# Side chains at the interface of a helical minibinder

Let's begin with the surface the binder covered: a patch of strands and loops, mixing aromatic and charged side chains, on an IrrE N-terminal-like domain-containing protein from Sporosarcina.

The target sequence, possibly one domain of that protein: MYLKSHLEDYIEKLYNGISIHNPGQLNKYVIADRLDIGIYLASDPSEAFRWQERYYIFINRNLNGRQRWQDFGHELCHVLRHSGHQGHMPPPFRELQEWQADNFMYHFCVPTFMLDRMQLPSDRQRATLLLCDVFTVEYHFAETRLDQYFNKLCYGGFKVAETQVDSYT

The starting design, a minibinder of 76 residues: MSPELRRLMNRVLDLVVQGFDAVQEGIAETLRAQAEAEGGPEAEREAARRIERSQQTLAQELRRSKNAVKREFAAL

Predicted complex (target, then binder):
């Protein structure tokens, strides 16, 4: 039995709340608009910040489309957790913040509830390439995400007992 | 970076933010005054759109200015 983490449940609720249910609807500009977040391309490394009661995400314009989507997911974590916009989870400790943002990025860009509805090829390389195309992510990103997904599917009942918060998967 | 230098940098960053706040307020006040003089709900909606665009533009410039300040202090 696949036991979803609090992060996976949060992301599903987030997407449902902004009426996004399928991979084809994944668009960083639409998502940012529906969350009332400013989004722009800029020449510096990607970052998020708050000014005059509004949040902004700046994406490094030197990145390709897949890298921009991944960076959007990473920066969105900072906005959502610091704004209190979408949840009751306390902010992580500062030294853990980037680790948690990376884990958010993987699950936001390739949501578990969308993976559950897909018929993935049995060949791992073909499944990885399918994720790259469907979710607009890089090969290593899709590979890592698939490893996470199959590891939980295979060992979910053994490794992630429901009494343990799985905030780092 | 020394704690003293970091405190000075943070004060400069606060001043940069305050400057951008003042510019945005001045632009918004000007656009609202122009809309009031023209009158009507369409003038008000256009002023709101122009204020929103100026805020978006200034947010981008504020980010650039903050990063430039950080780079200058990192070089010290």
């Amino acid at each position: 039995m696949y036991l979803k983490s609090h992060l996976e449940d949060y992301i599903e609720k987030l997407y449902n709340g902004i009426s996004i249910h399928n991979p084809g609807q994944l668009n960083k500009y639409v998502i940012a608009d529906r969350l009332d977040i400013g989004i722009y391309l800029a020449s510096d490394p990607s970052e998020a910040f708050r000014w005059q009661e509004r949040y902004y995400i700046f994406i490094n314009r030197n990145l390709n489309g897949r890298q921009r989507w991944q960076d959007f997911g990473h920066e969105l974590c900072h906005v959502l957790r610091h704004s209190g916009h979408q949840g009751h989870m306390p902010p992580p400790f500062r030294e853990l913040q980037e680790w948690q943002a990376d884990n958010f990025m993987y699950h936001f860009c390739v949501p578990t509830f969308m993976l559950d509805r897909m018929q993935l090829p049995s060949d791992r390389q073909r499944a990885t390439l399918l994720l790259c195309d469907v979710f607009t992510v890089e090969y290593h990103f899709a590979e890592t995400r698939l490893d996470q997904y199959f590891n939980k599917l295979c060992y979910g009942g053994f490794k992630v007992a429901e009494t343990q918060v799985d905030s780092y998967t | 970076m020394s704690p003293e230098l970091r405190r000075l940098m943070n004060r400069v960053l606060d001043l940069v933010v305050q400057g951008f706040d003042a510019v945005q307020e001045g632009i918004a006040e000007t656009l609202r005054a122009q809309a009031e003089a023209e009158g009507g709900p369409e003038a008000e909606r256009e002023a709101a759109r122009r204020i929103e665009r100026s805020q978006q533009t200034l947010a981008q410039e504020l980010r650039r200015s903050k990063n430039a300040v950080k780079r200058e202090f990192a070089a010290l």

Every structure and change in binding here was computed, not measured. Each trial made one substitution in the parent sequence, meaning the best design up to that point, and was compared with it.

## L62E

Carrying L62E in the binder's second helix, the predicted complex appeared far less stable than the parent's. Leu62 had rested against the target's Trp51, and with glutamate the binder could not be placed with confidence. Burying a carboxylate against an aromatic ring means stripping away its water for little return, which was probably the difficulty. Leucine stayed.

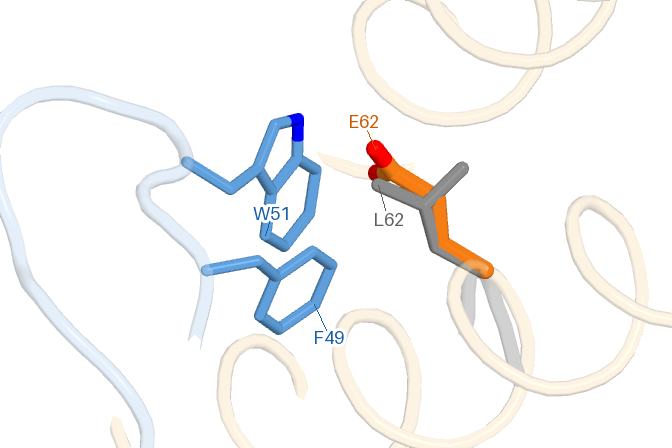
L62E laid onto the parent's pose, with the old side chain gray, the new one orange, and target Phe49 and Trp51 blue. Here and below, any dashes link polar atoms that lie close in one sampled model; a bond that most other predictions lack is treated as absent in the text.

## L58E

Next to be modeled was L58E, and it appeared to impair binding. One turn back along the helix, the binder's Leu58 had leaned on that same target tryptophan. The variant had no reliable pose, so I can only infer that this ring favored a nonpolar neighbor here too. The parent sequence stood.

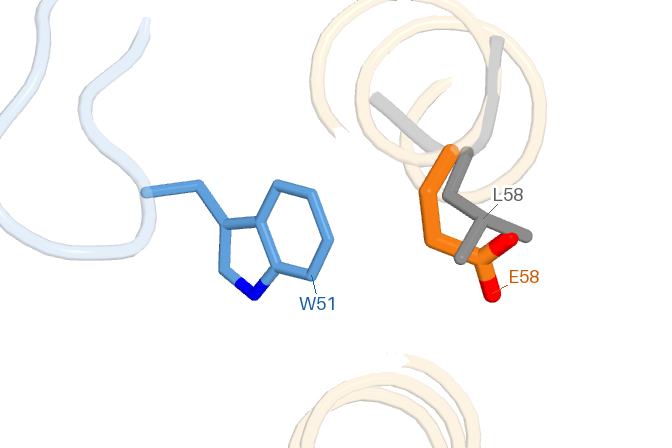
L58E laid onto the parent's pose, beside target Trp51.

## E52R

For the E52R variant, predicted binding grew much stronger. Glu52, on the binder's second helix, had formed a salt bridge with the target's Arg54. Arginine paired with the target's Asp36 instead, while sitting close to the like charge of Arg54. Elsewhere, binder Gln55 gained contact with Arg54, and binder Gln56 lost its packing against target Tyr40.

Notice that one salt bridge replaced another. The new pairing apparently suited the site well enough to outweigh any repulsion, and E52R entered the parent sequence.

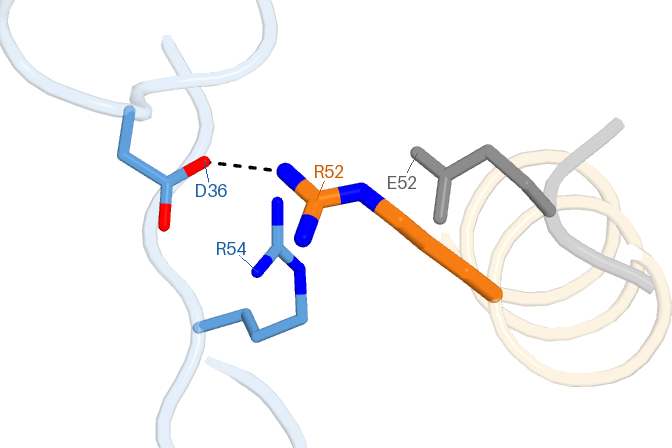
E52R with target Asp36 and Arg54.

## F20I

With F20I, on the binder's first helix, the modeled complex looked far less stable than the parent's. Phe20 had packed against the target's Trp51, and the isoleucine variant gave no trustworthy pose. Both side chains are hydrophobic, so the reach or flat face of the ring probably mattered. Phenylalanine was kept.

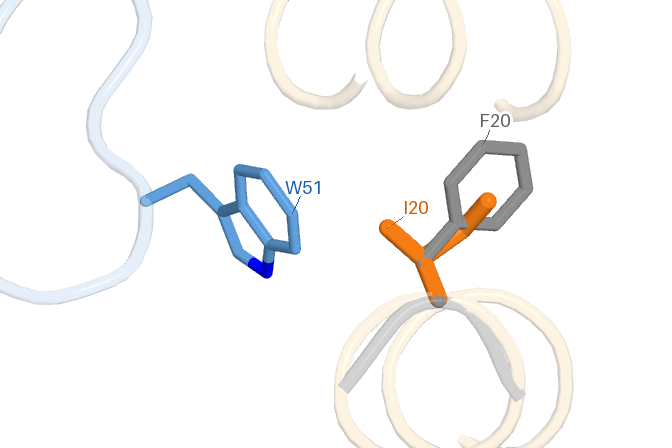
F20I laid onto the parent's pose, next to target Trp51.

## Q55F

Back on the second helix, Q55F was modeled, and it appeared to impair binding severely. The binder's Gln55 had lain against the target's Trp51 and Arg54 and hydrogen-bonded to its Gln52. With phenylalanine, the binder's placement became uncertain. A phenyl ring cannot supply that hydrogen bond, and it may also have been too bulky. Glutamine remained.

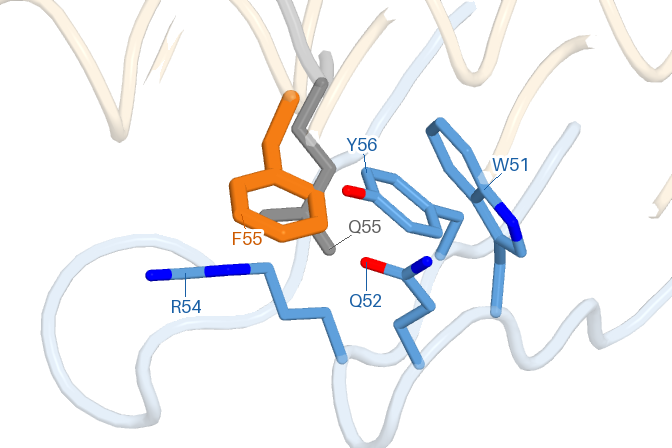
Q55F among target Trp51, Gln52, Arg54 and Tyr56.

## Q56L

For Q56L, the computed strength of binding shrank sharply. The binder's Gln56 had only grazed the target's Tyr40 and Tyr56, whereas leucine packed against target Gly38 and Tyr56. Other contacts appeared too, including hydrogen bonds from binder Gln60 to target Tyr40 and from binder Arg63 to the backbone of target Pro45. These gains did not explain the loss, and the substitution was dropped.

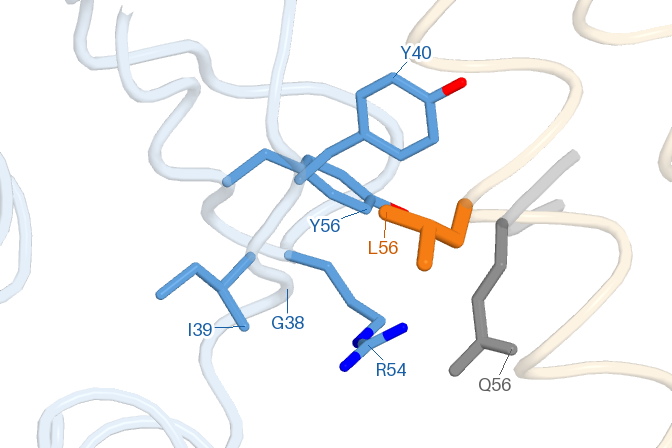
Q56L with target Gly38, Ile39, Tyr40, Arg54 and Tyr56.

## A59L

Carrying A59L, the complex was predicted to be much less stable than the parent's. The binder's small Ala59 had nestled against the target's Trp51 and Tyr56. Leucine touched both and also reached target Tyr40, Phe49 and Phe58. But binder Asp21 lost its hydrogen bond to target Gln52, and binder Arg52 lost its salt bridge to target Asp36. My reading is that the extra bulk shifted the binder out of position. Alanine stayed.

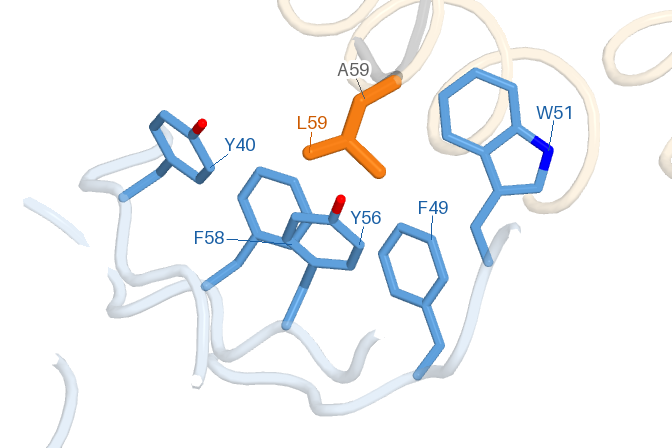
A59L with the old binder laid onto the new pose, among target Tyr40, Phe49, Trp51, Tyr56 and Phe58.

## L62R

When L62R was modeled, it appeared to weaken binding greatly. In this parent, the binder's Leu62 lay against the target's Phe49 and Trp51, and arginine left no dependable pose. Arginine can stack on aromatic rings, yet both signs of charge had now fared badly here, suggesting a need for a compact hydrophobic side chain. Leucine was retained.

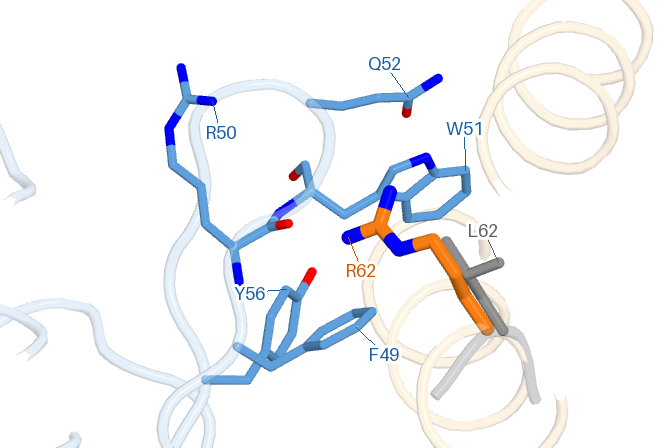
L62R laid onto the parent's pose, near target Phe49, Arg50, Trp51, Gln52 and Tyr56.

## Q56D

For the Q56D variant, the predicted strength of binding rose by a wide margin. Where the binder's glutamine had merely brushed the target's Tyr40 and Tyr56, aspartate packed against both, hydrogen-bonded to both, and formed a salt bridge with target Arg54. Binder Arg52 also took over from binder Gln55 in packing against that arginine.

Think back to leucine at this position. Tyrosines offer hydroxyl groups as well as rings, and with an arginine alongside, the site probably suited a short carboxylate far better than a hydrocarbon. Q56D joined E52R in the parent sequence.

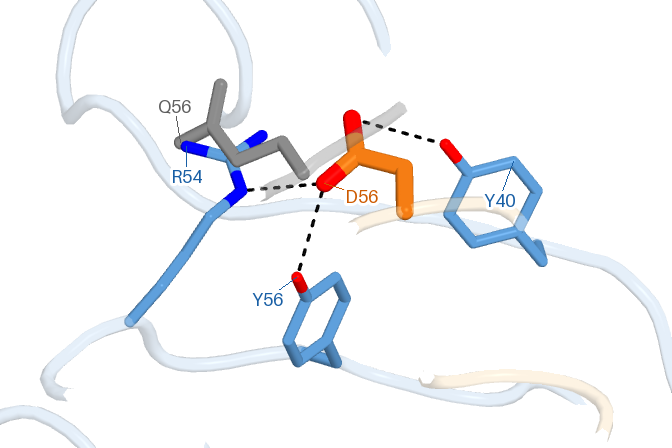
Q56D with target Tyr40, Arg54 and Tyr56.

## Q55A

With Q55A, the computed complex appeared less stable than the new parent's. The binder's Gln55 had packed against the target's Trp51 and Gln52 and hydrogen-bonded to the latter's backbone. Alanine scarcely reached the target, and binder Asp56 lost its packing against target Tyr40. A methyl group was presumably too short to fill in, so glutamine stayed.

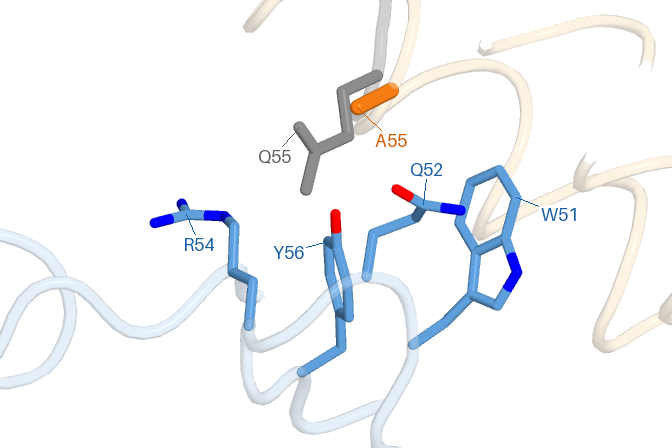
Q55A beside target Trp51, Gln52, Arg54 and Tyr56.

## Q55E

The next model carried Q55E, which appeared to impair binding. Glutamate is nearly the shape of glutamine, yet it only skimmed the target's Trp51, Gln52, Arg54 and Tyr56, and the backbone hydrogen bond was gone. Farther along, binder Lys66 lost contact with target Phe49, and binder Asn67 lost its hydrogen bond to target Glu47.

Glutamine's side chain can donate a hydrogen bond, unlike those of glutamate, alanine and phenylalanine, which may be why it outperformed them all. It was kept.

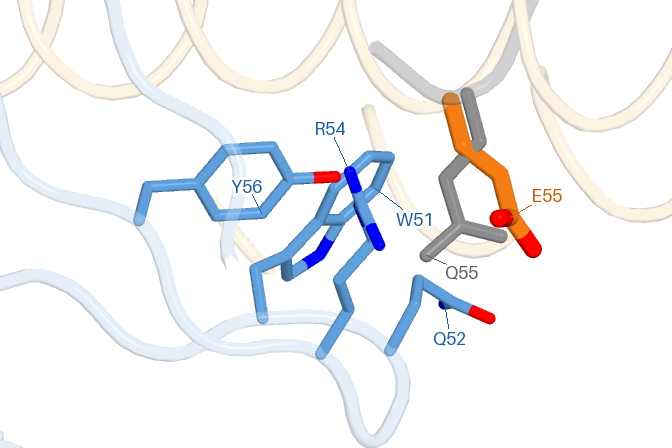
Q55E with target Trp51, Gln52, Arg54 and Tyr56.

## R63F

For R63F, the expected strength of binding grew. The binder's Arg63 had made salt bridges with the target's Asp44 and Glu47 while lying against Glu47, Phe49 and Phe58. Phenylalanine gave up both bridges, kept that packing, and extended it to target Ala42 and Asp44. Binder Asn67 traded its hydrogen bond to target Glu47 for contact with Asp44.

Why might that pay? Surface salt bridges compete with water and are often worth little, so a ring seated beside two aromatic neighbors plausibly offered more. R63F was carried forward.

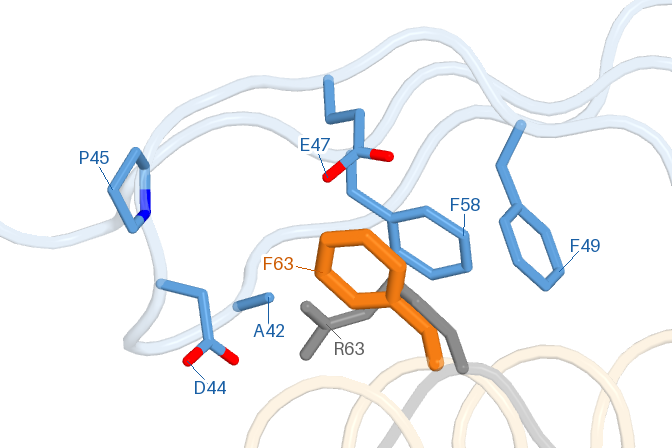
R63F among target Ala42, Asp44, Pro45, Glu47, Phe49 and Phe58.

## D56V

Carrying D56V, the modeled complex appeared less stable than the parent's. Valine still touched the target's Tyr40, but it lacked aspartate's hydrogen bonds to target Tyr40 and Tyr56 and its salt bridge to target Arg54. Like the leucine result, this suggested that nonpolar packing served the position poorly. Aspartate remained.

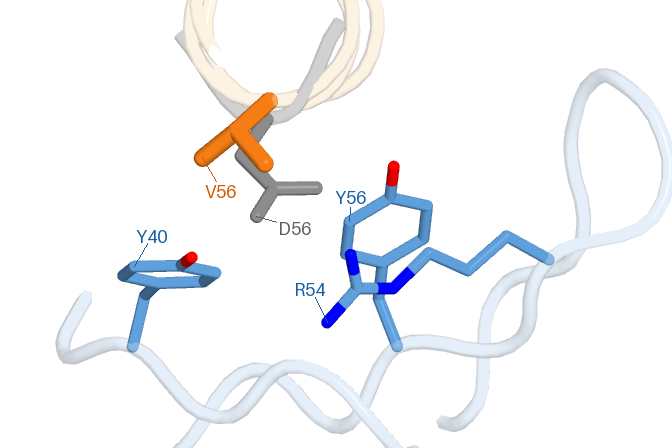
D56V beside target Tyr40, Arg54 and Tyr56.

## R52Y

Then R52Y was modeled, and it appeared to reduce binding. Tyrosine kept the packing against the target's Arg54 and hydrogen-bonded to both that residue and target Asp36, but the salt bridge was gone. Binder Asp56 also stopped packing against target Tyr56. New polar contacts elsewhere, including a salt bridge from binder Lys66 to target Glu47, evidently did not compensate. That pointed to a role for the positive charge, and arginine stayed.

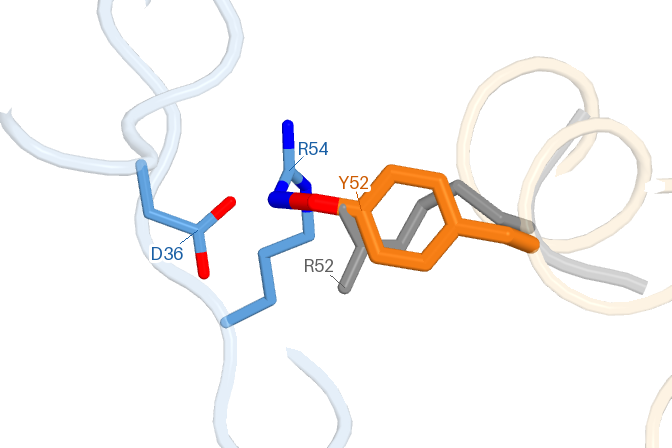
R52Y with target Asp36 and Arg54.

## R52K

For the R52K variant, predicted binding persisted at about the parent's strength. Lysine kept the salt bridge to the target's Asp36 and remained near target Arg54, though no longer packed against it. Set beside glutamate and tyrosine, this suggested that positive charge mattered more than arginine's particular shape. The parent sequence was unchanged.

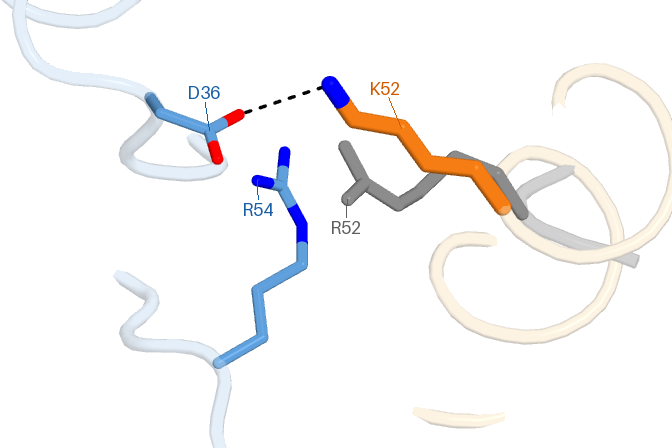
R52K beside target Asp36 and Arg54.

## The resulting design and what the target wanted

The best design overall carried E52R, Q56D and R63F. It was predicted to bind far better than the start, and its interface was modeled with confidence.

Its sequence: MSPELRRLMNRVLDLVVQGFDAVQEGIAETLRAQAEAEGGPEAEREAARRIRRSQDTLAQELFRSKNAVKREFAAL

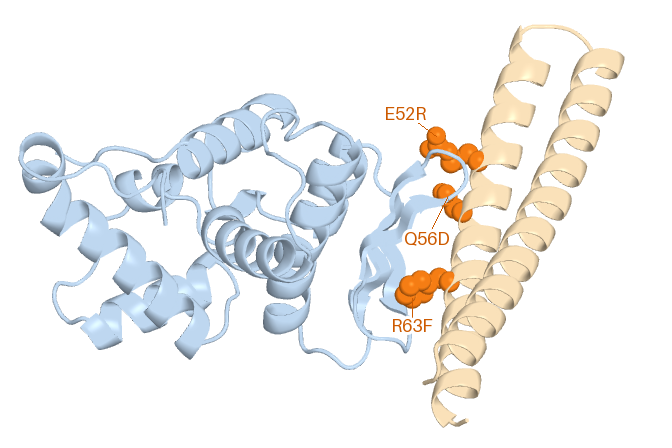
The whole final complex, with the target pale blue, the binder pale orange, and the E52R, Q56D and R63F side chains as orange spheres.

So what should you take away? The predictions favored a nonpolar cradle around the target's Trp51, built from the binder's aromatic Phe20, its Leu58 and Leu62, and its small Ala59. Alongside it, they preferred phenylalanine to arginine at binder position 63, against the target's Phe49 and Phe58.

In the polar part of the site, they favored arginine or lysine at binder position 52, facing target Asp36; glutamine at binder position 55, reaching the backbone of target Gln52; and aspartate at binder position 56, engaging target Tyr40, Tyr56 and Arg54.

On the binder, they argued against glutamate at 58, either charge at 62, isoleucine at 20, extra bulk at 59, loss of the amide at 55, and aliphatic side chains at 56, even where a substitution added contacts.